# A minibinder against Treponema pallidum phosphopantetheine adenylyltransferase

The target is phosphopantetheine adenylyltransferase from Treponema pallidum: MKAIFAGSFDPPTFGHLDLVLRARSLFAEVHVLVAVNVQKRYLLSECERVDLMRQVLGDRPGVYVFPWRSLVVTYARDVGARVLVRGVRNATDFCQEFDLAWVHRALDAGLETVFLAAKPCYAALRSSMVREVASFGGDVSTFVPRVVARLLQEKFTQA

The starting binder is: SMLEIVLNHPYLPDVGRKLQRVMEDNGLETVEEAIDYQNAEMDPDDDTMSELLASAREIVRQAQ

Predicted structure:
């Protein structure tokens, strides 16, 4: 069974990696979709986010990383994916996720949303926090893999 | 109206009210303008809201 895990990954974090690997332990294929929204202002380019996710995940059988700029349900239909995996950190997350799950199902009745509880150590971990810490020259090595930390350091020392 | 389609959708009324407020506060005339405005203003990490807005756009498109 094919599952999708979608996000901006700006940057990828250990929280994202944990969820992808846990999803892969449950599903035969995990398609990691790097969301591309032309209206949003990302720190990292599309190519950088895709490349980082590929490096972090390595050559793992059944894990695929692609940029995607359309609806997640369209990708799911195109590849025959039946499952969308979402991480939940707290009850507030779940309120919006509940609505999104039903909206996705209204657009494609064949798509199920599966929720994975974030590890407690990653419950407060957000890419925005990582970007903010890095922007002040802080050490992000406990939040992101080394390749990600290195790129962030380069982004903020090239001013 | 296209805003009413979002407001009356069983899973999007909170999104609909948000878009209505954005239109009123910024003098925007269409739901699509409000979605673009909100995408430009939101935290790039808010992937859930991004997907809700994309879904609202598709639901409006399908109603035409």
């Amino acid at each position: 069974m094919k599952a999708i895990f979608a996000g901006s990954f700006d940057p990828p974090t250990f929280g994202h990696l944990d969820l992808v690997l846990r999803a892969r332990s449950l599903f035969a294929e995990v398609h990691v979709l790097v969301a591309v929204n032309v209206q949003k202002r990302y720190l990292l380019s599309e190519c950088e986010r895709v490349d980082l996710m590929r490096q972090v995940l390595g050559d793992r059988p059944g894990v695929y990383v692609f940029p995607w700029r359309s609806l997640v349900v369209t990708y799911a239909r195109d590849v025959g994916a039946r499952v969308l995996v979402r991480g939940v950190r707290n009850a507030t997350d779940f309120c919006q996720e509940f609505d999104l799950a039903w909206v996705h199902r209204a657009l494609d009745a064949g798509l199920e949303t599966v929720f994975l509880a974030a590890k407690p150590c990653y419950a407060a971990l957000r890419s925005s926090m990582v970007r903010e810490v890095a922007s002040f020259g802080g050490d992000v090595s406990t939040f992101v893999p080394r390749v990600v930390a290195r790129l962030l350091q380069e982004k903020f020392t090239q001013a | 109206s296209m805003l009413e389609i979002v407001l009356n959708h069983p899973y999007l009324p909170d999104v609909g009210r948000k878009l209505q407020r954005v239109m009123e506060d910024n003098g925007l005339e269409t739901v699509e303008e409000a979605i673009d405005y909100q995408n430009a203003e939101m935290d790039p990490d808010d992937d859930t809201m991004s997907e809700l807005l994309a879904s609202a756009r598709e639901i409006v498109r399908q109603a035409q």

All structures and effects on binding described here are computed predictions, not measurements.

## The binder's acidic loop and helix 4

Step 1, p.Asp43Leu, ranks far lower than the starting design, which serves as the template. Asp43 sits in a binder loop and forms a salt bridge with target Arg131. Leucine cannot pair with that charge, and the variant finds no reliable docking position, which suggests that this pairing helps to locate the loop.

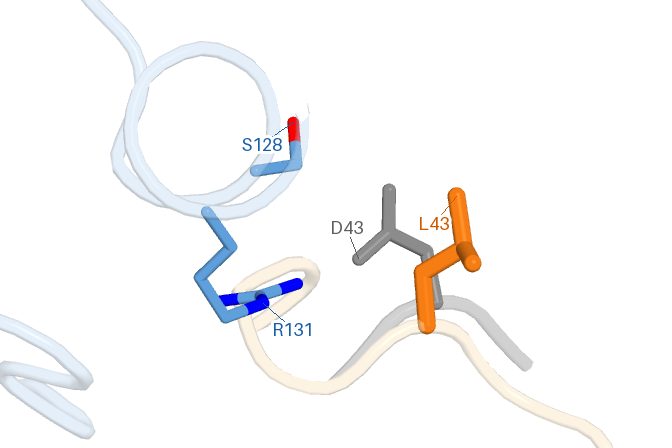
The p.Asp43Leu substitution near target Ser128 and Arg131, with the old side chain in gray, the new one in orange and target residues in blue. Only one of the repeated predictions is pictured each time, with dashes for its possible hydrogen bonds; some don't hold up in repeat predictions, and the text doesn't count them.

With p.Glu51Asp in step 2, computed binding is essentially unchanged, and the template stays. From the binder's helix 4, Glu51 lies against target Val72 and Leu100 and hydrogen-bonds to His104. The shorter aspartate keeps only Leu100 but picks up a salt bridge to target Arg86, apparently an even trade.

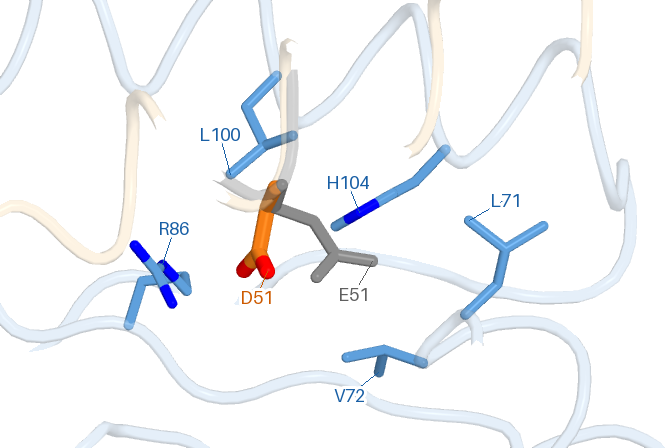
Binder p.Glu51Asp with target Val72, Arg86, Leu100 and His104.

Step 3 introduces p.Asp47His, and the modelled interaction gets weaker. Asp47, also in helix 4, rests on target Gly7 and Ser8, hydrogen-bonds to the backbone and side chain of Ser8, and pairs with Lys40. Histidine merely leans on target Ala6 and Gly7. A compact carboxylate seems suited to this spot because it accepts hydrogen bonds while answering the lysine's charge.

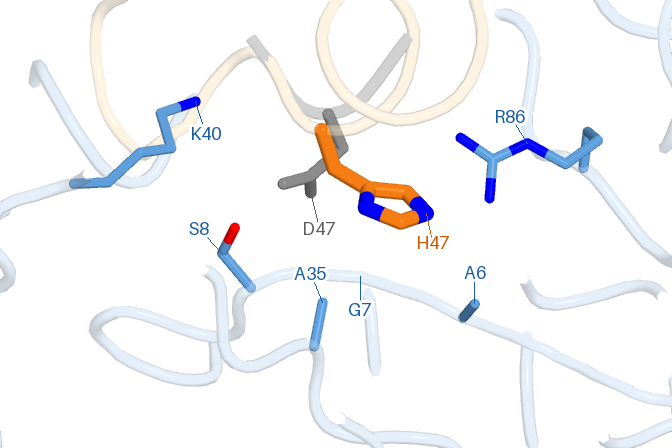
Binder p.Asp47His with target Ala6, Gly7, Ser8 and Lys40.

In step 4, p.Glu51Thr ranks worse. Threonine still touches target Leu100, but it loses Val72 and His104 and, unlike aspartate, gains nothing from Arg86. Shortening position 51 thus appears tolerable when the side chain keeps its charge and finds a polar partner.

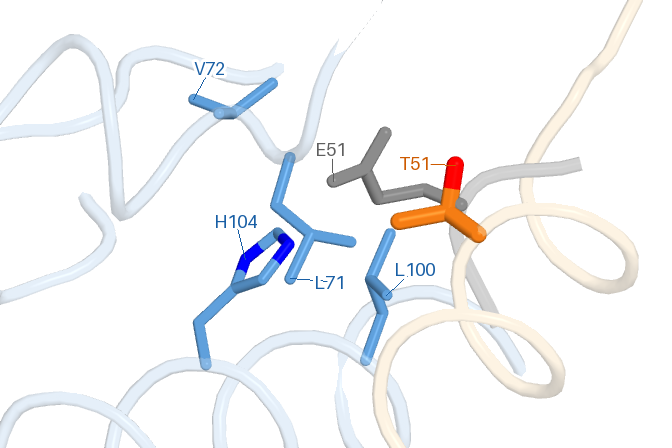
Binder p.Glu51Thr with target Val72, Leu100 and His104.

Step 5, p.Leu52Ile, ranks level with the template and is not kept. Leu52 in helix 4 touches target Leu100, while isoleucine also reaches Asp99 and Val103. Elsewhere, binder His9 and Tyr11 gain contacts around target Arg105 and Ala106, and helix 3 lets go of target Asn37 and Gln39. Much the same shift occurs in steps 3 and 4, so it says little about this substitution.

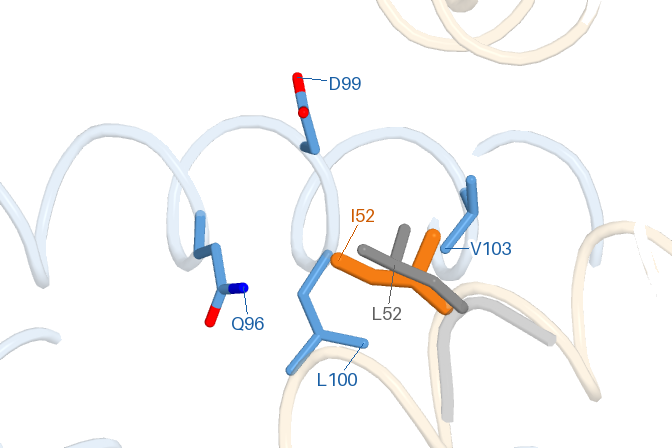
Binder p.Leu52Ile with target Asp99, Leu100 and Val103.

The p.Ala54Tyr substitution of step 6 is predicted to weaken binding. Ala54 in helix 4 only grazes target Leu71, and with tyrosine there the complex cannot be modelled with confidence. The ring may be too large for the gap, though there are no dependable contacts to confirm it.

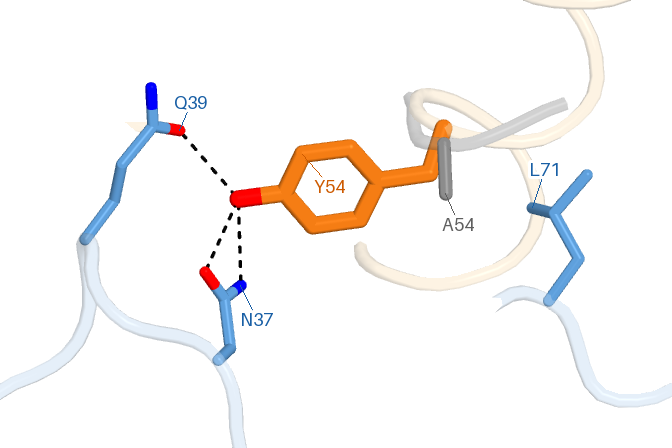
Binder p.Ala54Tyr with target Asn37, Gln39 and Leu71.

## Binder helix 3 and the face against target residues 98 to 107

In step 7, p.Asp36Phe ranks far worse. Asp36 in the binder's helix 3 lies against target Gln39, and the phenylalanine variant has no convincing placement. That contact vanishes at no apparent cost in step 5, so its loss is a poor explanation. A bulky hydrophobic ring in this polar setting may be the trouble.

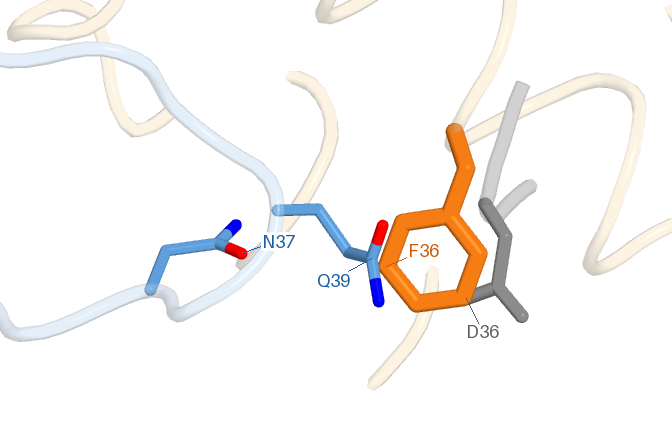
Binder p.Asp36Phe near target Asn37 and Gln39, with the variant laid onto the earlier design's pose.

Computed binding drops sharply with p.Tyr11Glu in step 8. Tyr11, in a loop near the binder's N-terminus, lies across target Trp102, Val103 and Ala106. Glutamate brings a charge to this nonpolar patch in place of a broad ring, which probably explains why the variant's docking is uncertain.

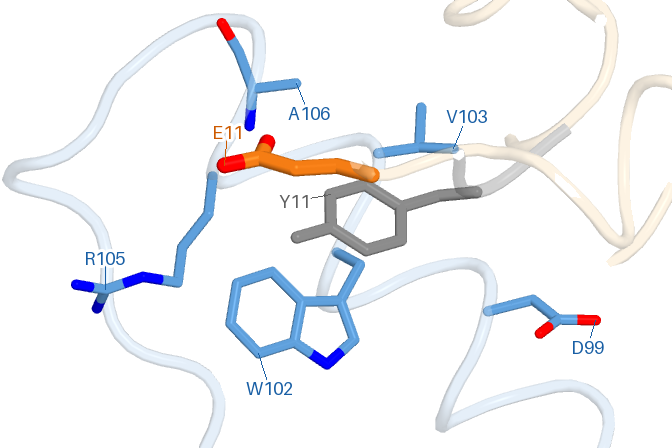
Binder p.Tyr11Glu with target Trp102, Val103 and Ala106.

Step 9, p.Asp14Arg, is predicted to strengthen binding and becomes the template. Asp14 in the binder's helix 2 sits close to target Asp99, like charge facing like. Arginine turns that repulsion into a salt bridge, and its long side chain also lies against Asp99 and Phe98. The shift toward target Ala106 and away from Asn37 and Gln39 recurs, but the charge reversal is the likelier source of the gain.

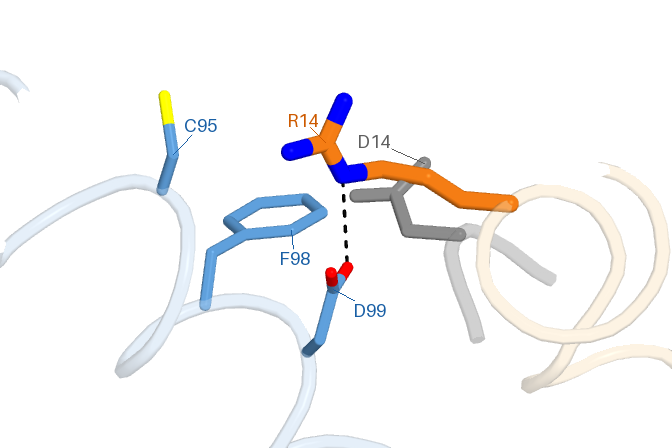
Binder p.Asp14Arg with target Phe98 and Asp99, with the old binder laid onto the new pose.

Against this template, p.Tyr11Asp in step 10 ranks far lower. Tyr11 now covers target Trp102, Arg105 and Ala106, whereas aspartate reaches only Trp102 and forms no salt bridge with the arginine. Together with the glutamate result, this suggests that a carboxylate cannot stand in for the ring's surface.

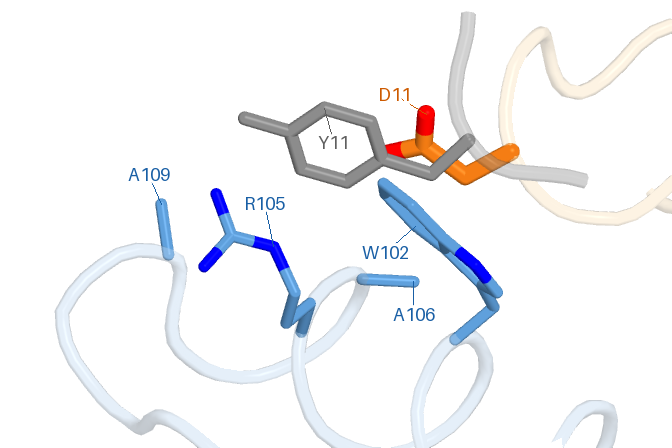
Binder p.Tyr11Asp with target Trp102, Arg105 and Ala106.

Step 11 brings p.Ser55Leu, and the modelled interaction gets much weaker. Ser55 in helix 4 just brushes target Leu71, Val103, His104 and Leu107, and leucine packs against all of them. That looks attractive locally, but binder His9 and Leu12 lose target Ala106, and Tyr11 slips from Arg105 toward Val103. The extra bulk may act as a wedge that unseats the N-terminal loop.

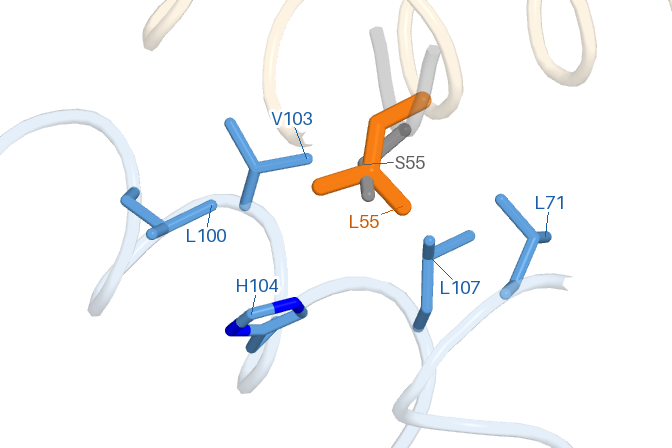
Binder p.Ser55Leu with target Leu71, Val103, His104 and Leu107.

For p.Tyr11Phe in step 12, the ranking hardly moves, and tyrosine stays. Phenylalanine covers target Trp102, Arg105 and Ala106 just as tyrosine does. The ring therefore seems to do the work, with the hydroxyl dispensable.

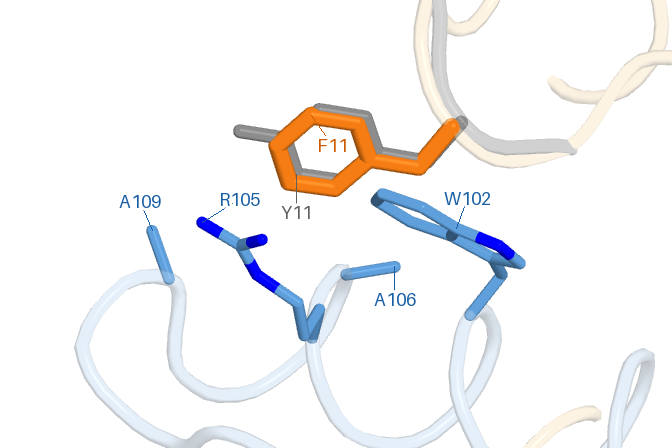
Binder p.Tyr11Phe with target Trp102, Arg105 and Ala106.

## Binder position 46 and the length of helix 4

Step 13, p.Asp46Thr, sends computed binding far down. In the template, Asp46 in the loop before helix 4 hydrogen-bonds to target Gln96. Threonine loses that bond and only skims target Lys40, while binder Leu12 and Val15 come away from target Ala106 and Val103, respectively. Its branched side chain may lack the reach or distort the loop.

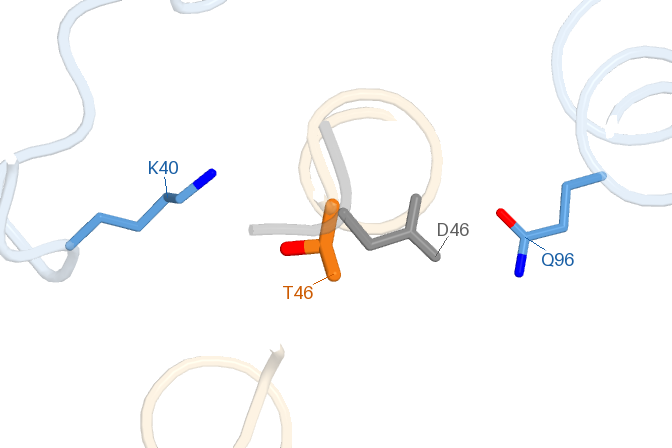
Binder p.Asp46Thr with target Lys40 and Gln96.

In step 14, p.Asp46Asn ranks higher and is carried forward. Asparagine has nearly the shape of aspartate and keeps the hydrogen bond to target Gln96. The contacts are unchanged and do not explain the gain. Removing a negative charge from an acidic loop may help, but threonine does that too, so any such benefit would seem to need the bond or the shape preserved.

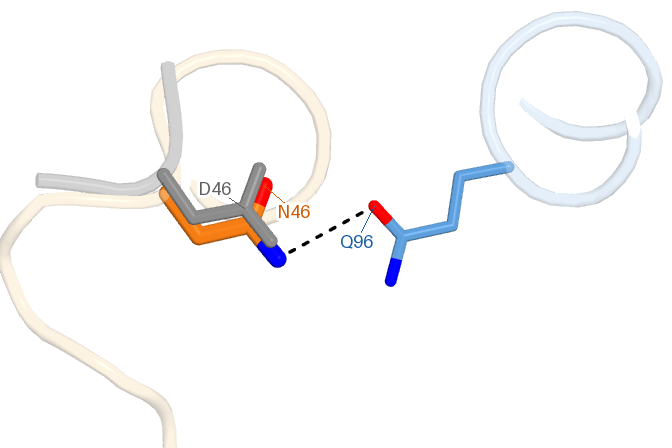
Binder p.Asp46Asn with target Gln96.

The modelled interaction gets stronger with p.Leu52Phe in step 15, which becomes the template. By now Leu52 touches target Asp99, Leu100 and Val103, and phenylalanine has the same partners. Its larger ring probably covers them more fully than leucine or the similarly sized isoleucine can. Binder Leu12, Arg14 and Asp47 also gain packing, on target Trp102, Asp99 and Ser8 respectively, consistent with a snugger fit.

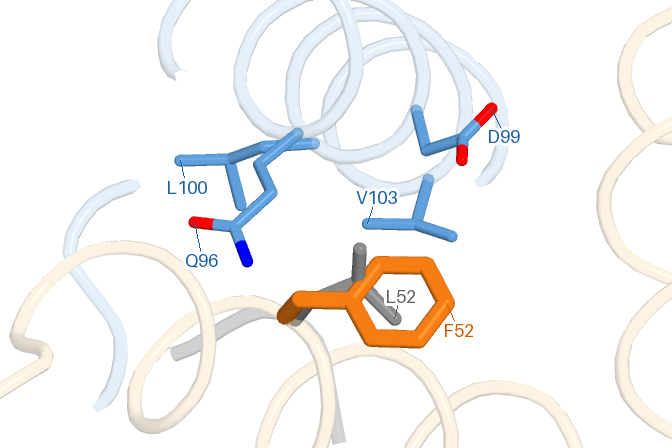
Binder p.Leu52Phe with target Asp99, Leu100 and Val103.

Step 16, p.Gln62Arg, leaves computed binding about where it is and is not adopted. Gln62, near the end of helix 4, scarcely meets target Leu107. Arginine lies against that leucine and hydrogen-bonds to its backbone, but also brings a positive charge close to target Arg77. The effects may cancel.

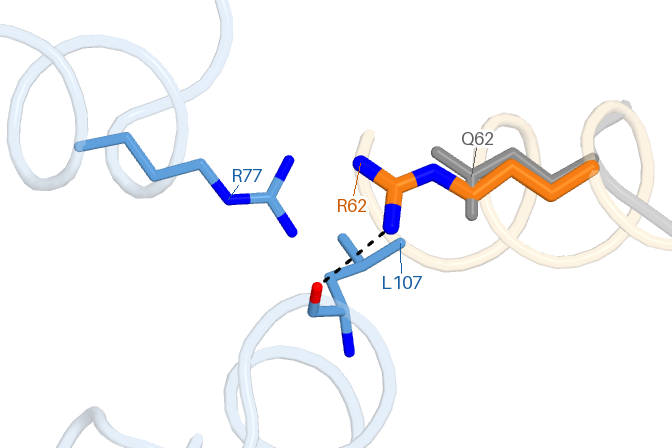
Binder p.Gln62Arg with target Arg77 and Leu107.

With p.Thr48Tyr in step 17, the design ranks far worse. Thr48, early in helix 4, hydrogen-bonds to target Arg86 and Glu97 while nestling against Gln96, Glu97 and Leu100. Tyrosine still touches Gln96 and Leu100 but loses the hydrogen bonds. Binder Arg14 and Phe52 also lose their packing on target Asp99, and new contacts from binder Met42 and Asp43 do not compensate. The site appears to need a small side chain with its hydroxyl close to the backbone.

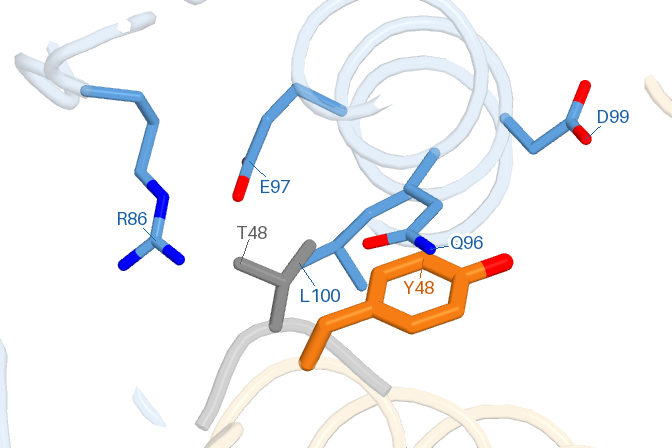
Binder p.Thr48Tyr with target Arg86, Gln96, Glu97 and Leu100.

## Along the binder's helix 3

Step 18, p.Asn39Thr, ranks about the same, so the template stands. Binder Asn39 hydrogen-bonds to target Asn37 in the starting design, but here neither it nor threonine has a persistent partner. A hydrogen bond from binder Glu51 to target His104 reappears without noticeable benefit.

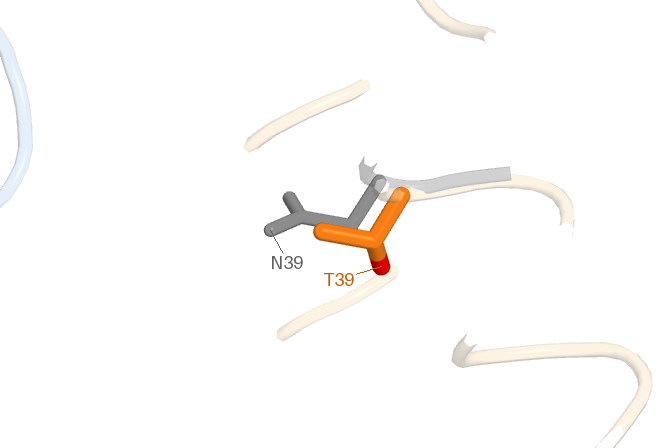
Binder p.Asn39Thr, with no target residue close enough to draw.

In step 19, p.Gln38Leu makes no appreciable difference to predicted binding and is not retained. Neither glutamine nor leucine at this helix 3 position stays in touch with the target, which presumably explains the indifference.

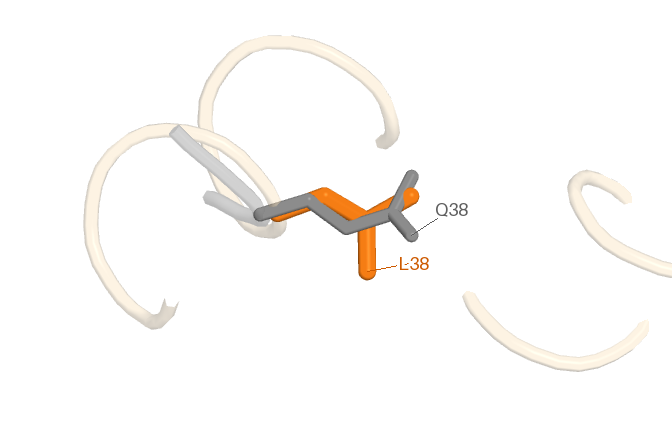
Binder p.Gln38Leu, with no target residue near enough to show.

## The whole interface

The best design comes from step 15 and carries p.Asp14Arg, p.Asp46Asn and p.Leu52Phe. It ranks far higher than the starting design, and its interface is predicted with confidence.

Its sequence is: SMLEIVLNHPYLPRVGRKLQRVMEDNGLETVEEAIDYQNAEMDPDNDTMSEFLASAREIVRQAQ

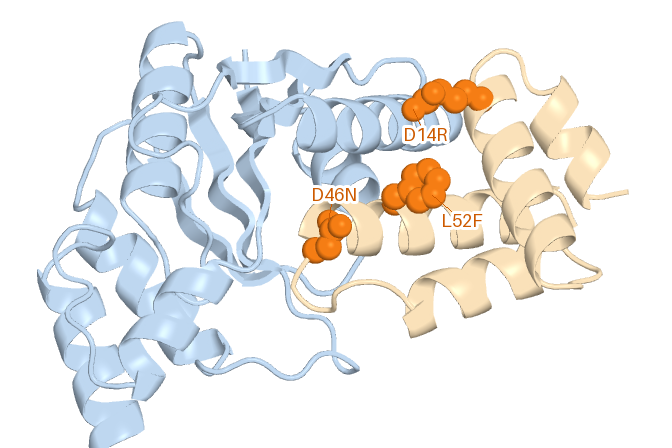
The final complex, with the target in pale blue, the binder in pale orange and side chains that differ from the start as orange spheres.

The predictions favor a binder that covers the nonpolar face of the target's helix from Leu100 to Leu107. That means an aromatic ring at binder position 11 over target Trp102 and Ala106, and phenylalanine at 52 over Leu100 and Val103, with binder Leu12, Val15 and Ile59 alongside. Target Asp99 is best met by positive charge, supplied by binder Arg14 and accompanied by Lys18.

The polar side favors precisely sized partners: binder Asp47 for target Ser8 and Lys40, Thr48 for Arg86 and Glu97, Asn46 for Gln96, and either acidic residue at 51. Binder Asp43 is preferred to leucine, although in the final model it is binder Asp45 that pairs with target Arg131. Binder positions 38, 39 and 62 tolerate the substitutions tried.

The predictions argue against acidic side chains at binder positions 11 and 14, threonine at 46 or 51, histidine at 47, and large hydrophobic or aromatic groups at 36, 48, 54 and 55. Added bulk is favored where, as at 52, it appears to fill out an existing nonpolar contact without displacing the rest of the interface.